Interviewer: The binder covers a largely helical surface of a DUF1642 domain-containing protein from Lentisphaerota, where aromatic side chains lie among charged ones.

The target is: MLKFNEIQEAYDYVAFCNPGEAAAYVGKEQGRVVLIPSEMAADDQEIQAAYREIEEGEWLQIPDKYDLGLGKELVFRFAAGRLSGPEQDKVERIFSHRGAYGNWKDFLCERGLLQEWYDFSEQAEVEALKDWLDFNQVTYEDENGNVVTPSPKEW

The starting 94-residue minibinder is: GPMAQKGAFQAGMNEKMAEIKAELEKAKTKIEKGDVKQGFKIVAYLFFLRGQLEEEMKKAEPEKKAEYQKVIDSLHNNRMEIVRIAAEKKEDEN

Co-folded model of the target and the binder:
């Protein structure tokens, strides 16, 4: 049985890497998660072994954070629900310069919102991944041990 | 007896959890100092460790499965801070 927590862990690893450095796959029929690790963390033999595992059968590549809109779009979504107009303008200025995330964390700390941001961003990640699994008709065990079956396909 | 064997197993699992926490703190410190490569290695290690624990848990006696699950849950719950910090530092450097 595919476990959501393992899928999320694989997603997090790929999201940590630079674009194209790593990949992760879900095997619907195989009930497996396969990580293609970065060359920074694995040798050629390990990487080749991972590729051989996904060589046959159907495998779904786990989307990255940009595919799921979990980059700076998420920051502005958080801000729109919680900050005043002038504060939202300041957030826009923060994200117009390099070092944006460091300044964003400082901004949140000053307002006592850092933990709320972490909770919000984690929940958004969980929801996006579960929506992706449902879209691809994947059955999995959720973080509470419950089996989740996909919604009926409308078309 | 059975209680002594269970106590030794619990002590071993508690030590494993402490080792995981120590490795996570080391990784966090190195990422905060800019050593992103070490962060890659630790996060990959944690992913493979989960797989090993899952396989051991499948073979384990029913009364030991809860202790395996506690370690797996601890690993999962503690990873997010490290992955988040590393991803944010990586994005800010690019």
């Amino acid at each position: 049985m595919l476990k959501f927590n393992e899928i999320q862990e694989a997603y997090d690893y790929v999201a940590f890497c630079n674009p194209g450095e790593a990949a992760a796959y879900v095997g619907k029929e195989q009930g497996r998660v396969v990580l293609i690790p970065s060359e920074m963390a694995a040798d050629d033999q390990e990487i080749q072994a991972a590729y051989r595992e996904i060589e046959e059968g159907e495998w779904l590549q786990i989307p990255d954070k940009y595919d799921l809109g979990l980059g700076k779009e998420l920051v502005f979504r958080f801000a729109a629900g919680r900050l005043s107009g002038p504060e939202q303008d300041k957030v826009e200025r923060i994200f117009s310069h390099r070092g944006a995330y460091g300044n964003w964390k400082d901004f949140l700390c000053e307002r006592g919102l850092l933990q709320e941001w972490y909770d919000f961003s984690e929940q958004a990640e969980v929801e996006a991944l579960k929506d992706w699994l449902d879209f691809n008709q994947v059955t999995y065990e959720d973080e509470n041990g419950n089996v989740v079956t996909p919604s009926p396909k409308e078309w | 007896g059975p209680m002594a064997q269970k106590g030794a197993f619990q002590a071993g699992m508690n030590e494993k959890m402490a080792e995981i926490k120590a490795e996570l703190e080391k990784a966090k410190t190195k990422i905060e100092k800019g050593d992103v490569k070490q962060g890659f290695k630790i996060v990959a290690y944690l992913f493979f460790l989960r797989g090993q624990l899952e396989e051991e848990m499948k073979k384990a006696e029913p009364e030991k499965k809860a202790e395996y699950q506690k370690v797996i849950d601890s690993l999962h719950n503690n990873r997010m801070e490290i992955v988040r910090i590393a991803a944010e530092k990586k994005e800010d450097e690019n």

How do they meet?

Designer: Every structure and binding outcome here is a model's prediction, with nothing measured experimentally. The binder's second helix lies over target Y13, F16 and L35, while its third runs from target E9 and D12 toward Y101.

Interviewer: What does K to S at position 90, in the third helix, do?

Designer: That mutant is predicted to bind better and becomes the current lead. The lysine lay against target F16 and C17 and hydrogen-bonded to the backbone from A15 to C17. Serine holds no lasting contact, and binder E88 and D92 let go of target Y101, so the contacts don't explain the gain.

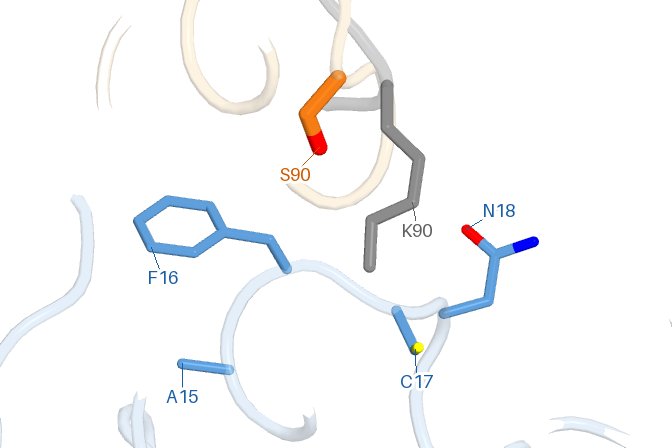
K to S at position 90 near target A15 to N18, with the old side chain gray, the new one orange and target residues blue. The close-ups each come from a single predicted structure, whose polar contacts are dashed; a bond that most other predictions lack is treated as absent in the text.

Interviewer: And K to L at position 41, in the second helix?

Designer: It is predicted to bind worse, so the lysine stays. Both side chains rest against target A41, leaving no clear cause in the contacts.

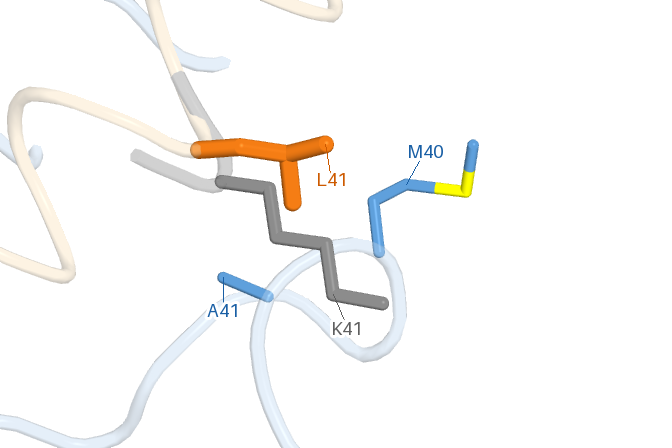
K to L at position 41, beside target M40 and A41.

Interviewer: What about E to Q at position 54, in the second helix, with R to M at position 84, in the third?

Designer: The pair is predicted to bind far worse and is dropped. Binder E54 had a salt bridge to target K3, and R84 one to target E122. Neutral replacements can form neither. Glutamine only grazes target N5, methionine settles against W104, K105 and Y118, and the binder shifts, losing its A44 contact with target Y13.

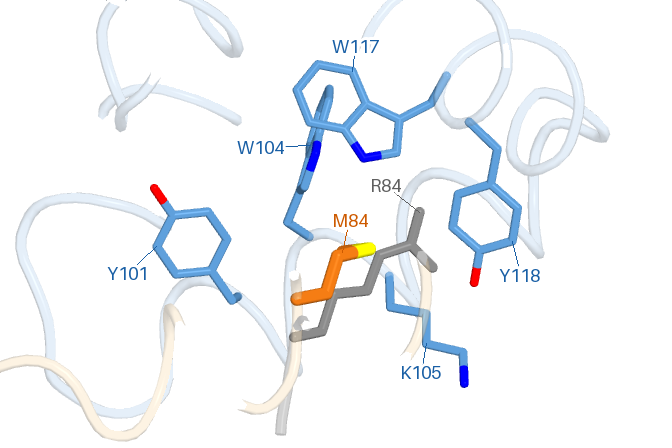
R to M at position 84 near target W104, K105 and Y118, with the old binder overlaid on the new pose.

Interviewer: Suppose the only swap is R to K at position 84.

Designer: Then the mutant is predicted to bind worse, and arginine stays. Arginine lies against target Y118 while pairing with E122; lysine holds neither. Charge alone seems insufficient, perhaps because arginine's longer reach and flat end serve both partners.

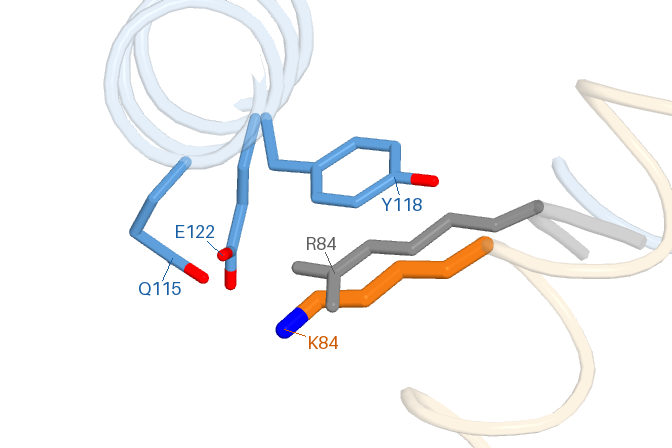
R to K at position 84, with target Q115, Y118 and E122.

Interviewer: How about R to Q at both position 50, in the second helix, and position 84?

Designer: This one is predicted to bind far worse, and the current lead stands. The model cannot place the binder reliably. Losing the salt bridges from binder R50 to target E9 and from R84 to E122 is a plausible cause.

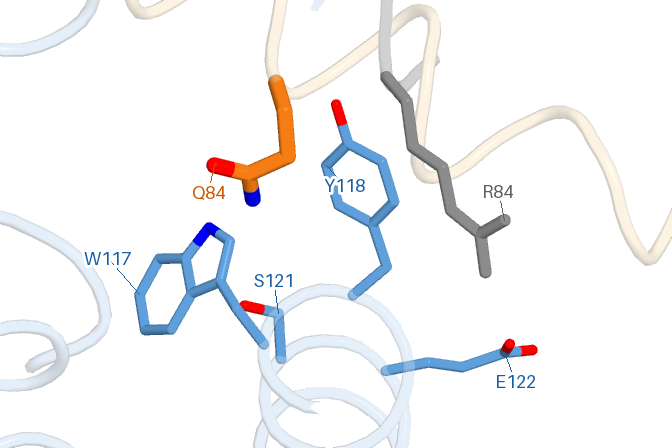
R to Q at position 84, near target Y118 and E122.

Interviewer: And K to R at position 41 with R to Q at position 84?

Designer: It too is predicted to bind far worse, with no dependable placement, and is discarded. Position 41, formerly against target A41, stays positive, while 84 loses the charge that paired with target E122. That makes 84 the likelier cause, though the pair can't prove it.

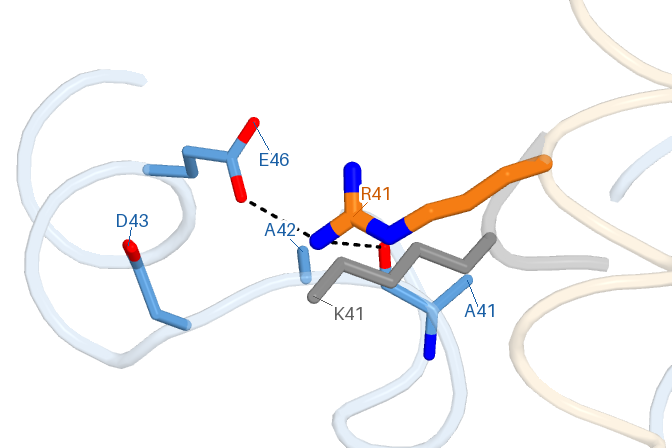
K to R at position 41, near target A41, D43 and E46.

Interviewer: What happens late in the third helix with E to I at position 91 and D to M at position 92?

Designer: The mutant is predicted to bind far worse, so neither is kept. In the current lead, D92 hydrogen-bonds to target Y66, which methionine merely brushes. Position 91 has no stable partner either way. These hydrophobic side chains seem to give up a polar contact without finding anywhere to bury themselves.

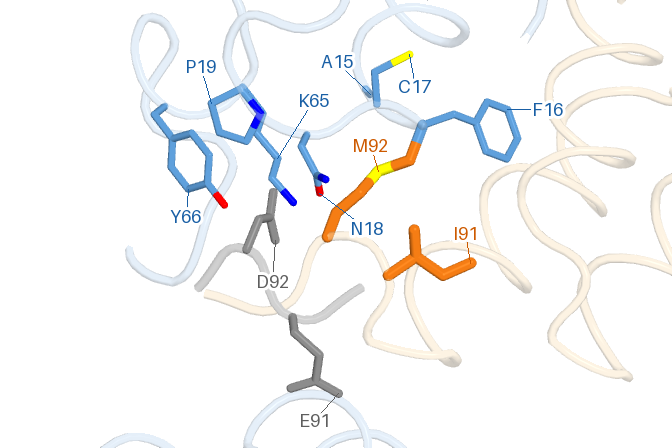
E to I at position 91 and D to M at position 92, near target F16, K65 and Y66.

Interviewer: In the second helix, what of F to Y at position 40 with V to L at position 43?

Designer: Together they are predicted to bind better, and both enter the current lead. Phenylalanine touched target F16, whereas tyrosine also reaches C17 and M40. Leucine keeps valine's contact with target Y13, and binder F47 picks up target V33. Slightly larger side chains may fill this hydrophobic patch more fully, though the credit can't be divided.

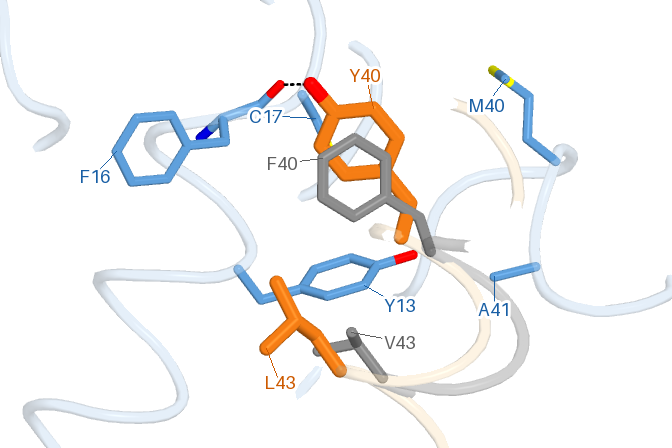
F to Y at position 40 and V to L at position 43, against target Y13, F16, C17 and M40.

Interviewer: Now take K to L at position 41 with R to A at position 50.

Designer: That combination is predicted to bind far worse and is set aside. The binder adopts a different pose, with leucine on target Y13, F16 and M40, where lysine only skimmed M40 and A41. Alanine loses arginine's contacts with target N5, E6 and E9, which the new hydrophobic packing apparently cannot replace.

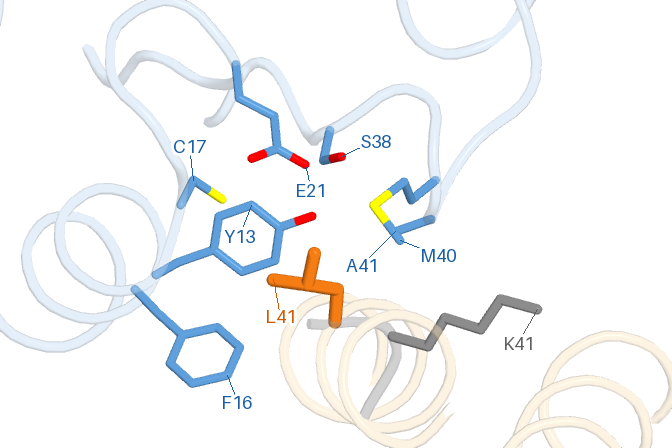
K to L at position 41, with target Y13, F16 and M40.

Interviewer: In the third helix, how do R to K at position 79 and A to L at position 87 fare?

Designer: They are predicted to bind far worse, leaving the current lead unchanged. Arginine hydrogen-bonded to target Q8 and formed a salt bridge with D12, but lysine engages only E9. Leucine glances off target A15 and F16, much as alanine did off Y101. The lost polar network is the more obvious suspect.

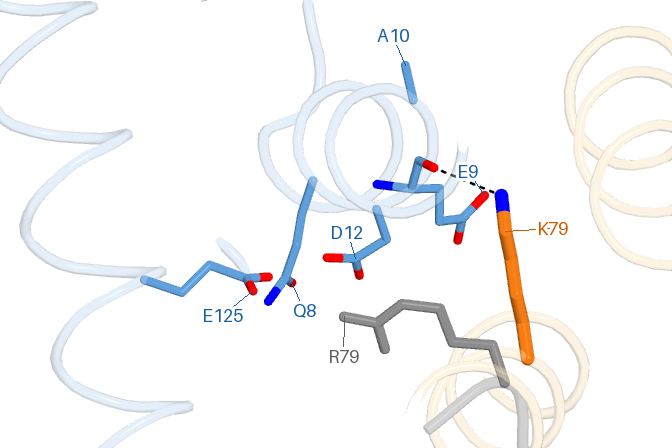
R to K at position 79, near target Q8, E9 and D12.

Interviewer: What about E to Q at position 54 with S to K at position 90?

Designer: This mutant is predicted to bind better and takes over as the current lead. Glutamate paired with target K3 but sat close to the like-charged E6. Glutamine hydrogen-bonds to E6 instead, probably easing repulsion. The restored lysine lies on target F16 and hydrogen-bonds to N18, and binder E91 gains a salt bridge to target K65. Both swaps reverse earlier impressions, so their partners may matter.

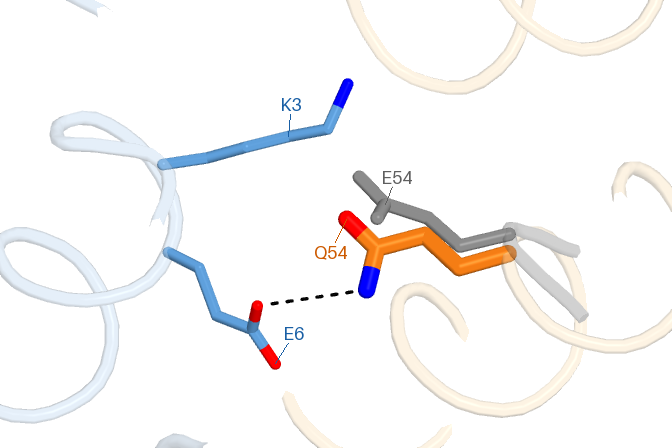
E to Q at position 54, beside target K3 and E6.

Interviewer: And Y to F at position 40 with E to F at position 91?

Designer: The pair is predicted to bind far worse and isn't carried forward. Tyrosine's hydroxyl was by now bonding to target E21; phenylalanine loses that, along with S38 and M40. At 91, phenylalanine still touches target Y101 but cannot reproduce glutamate's bonds to K65 and Y66. Either polar loss could contribute.

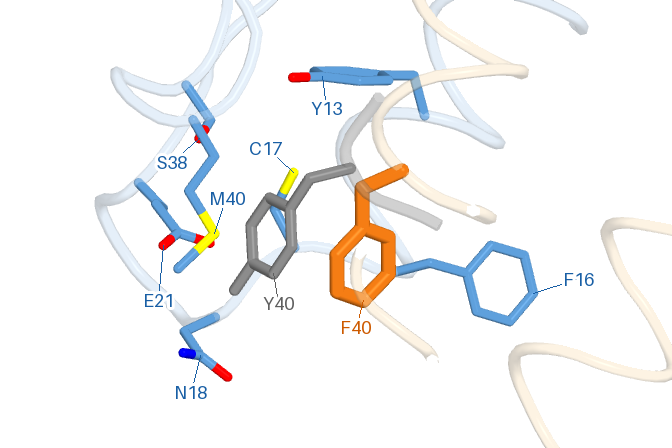
Y to F at position 40, with target F16, E21, S38 and M40.

Interviewer: Then R to Q at position 50 with A to L at position 86, in the third helix?

Designer: It is predicted to bind far worse, with no trustworthy pose, and is dropped. Glutamine removes the salt bridge to target E9, and leucine may crowd target F16, where alanine fitted.

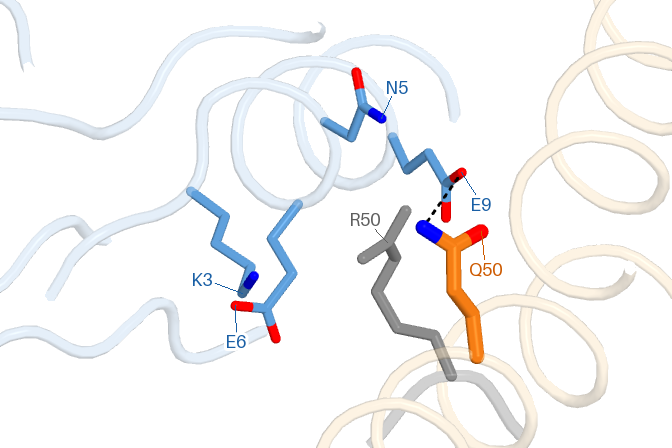
R to Q at position 50, near target N5, E6 and E9.

Interviewer: How does R to N at position 50 do with E to I at position 91?

Designer: That mutant is predicted to bind worse, so the current lead holds. Asparagine hydrogen-bonds to target E9 but loses the charge pairing and the contacts with N5 and E6. Isoleucine keeps target Y101 without K65 or Y66. The surviving E9 bond may soften the loss.

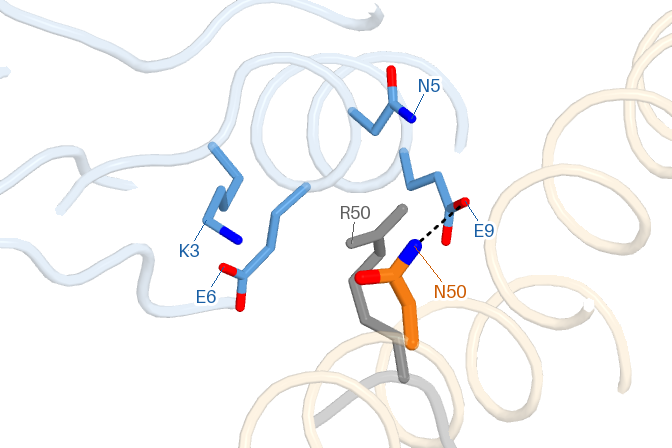
R to N at position 50, near target N5, E6 and E9.

Interviewer: And Y to F at position 40 with R to Q at position 50?

Designer: These are predicted to bind far worse, and neither is kept. The binder's position becomes uncertain, plausibly because the swaps remove both the hydroxyl for target E21 and the positive charge for E9.

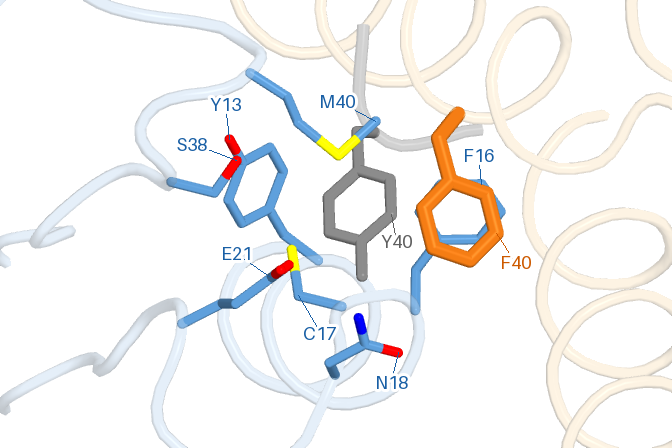
Y to F at position 40, near target F16, C17 and E21.

Interviewer: Which design comes out best overall?

Designer: The one with F to Y at position 40, V to L at position 43 and E to Q at position 54, with lysine back at 90. It is predicted to bind far better than the start, with a confidently modelled interface.

Its sequence is: GPMAQKGAFQAGMNEKMAEIKAELEKAKTKIEKGDVKQGYKILAYLFFLRGQLQEEMKKAEPEKKAEYQKVIDSLHNNRMEIVRIAAEKKEDEN

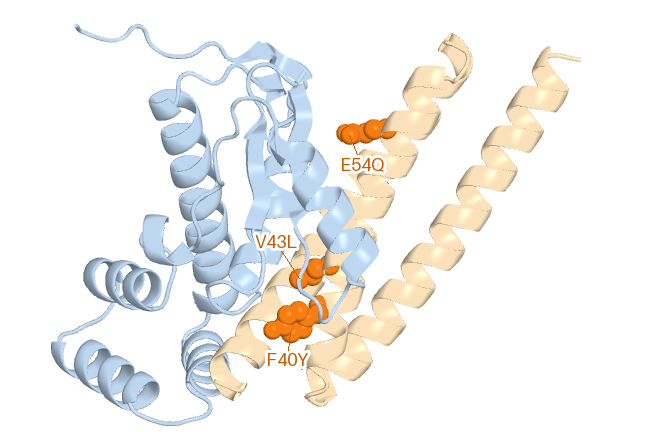
The final complex, with the target pale blue, the binder pale orange and side chains that differ from the start as orange spheres.

Interviewer: So what does this target want from a binder?

Designer: The predictions favor a hydrophobic center with well-matched polar edges. Binder Y40, L43 and F47 cover the patch around target Y13, F16 and L35, with the tyrosine hydroxyl reaching E21. Arginines at 50 and 79 pair with target E9 and D12, and one at 84 lies on Y118. Neutral glutamine at 54 appears to suit target E6, while acidic residues at 91 and 92 engage target K65, Y66 and the backbone around Y101.

They disfavor replacing those arginines, even with lysine at 79 or 84, and putting hydrophobic residues at 91 and 92 or leucine at 41. Most of this evidence comes from paired swaps, so the preferences at 41 and 84, each tested alone, are the clearest.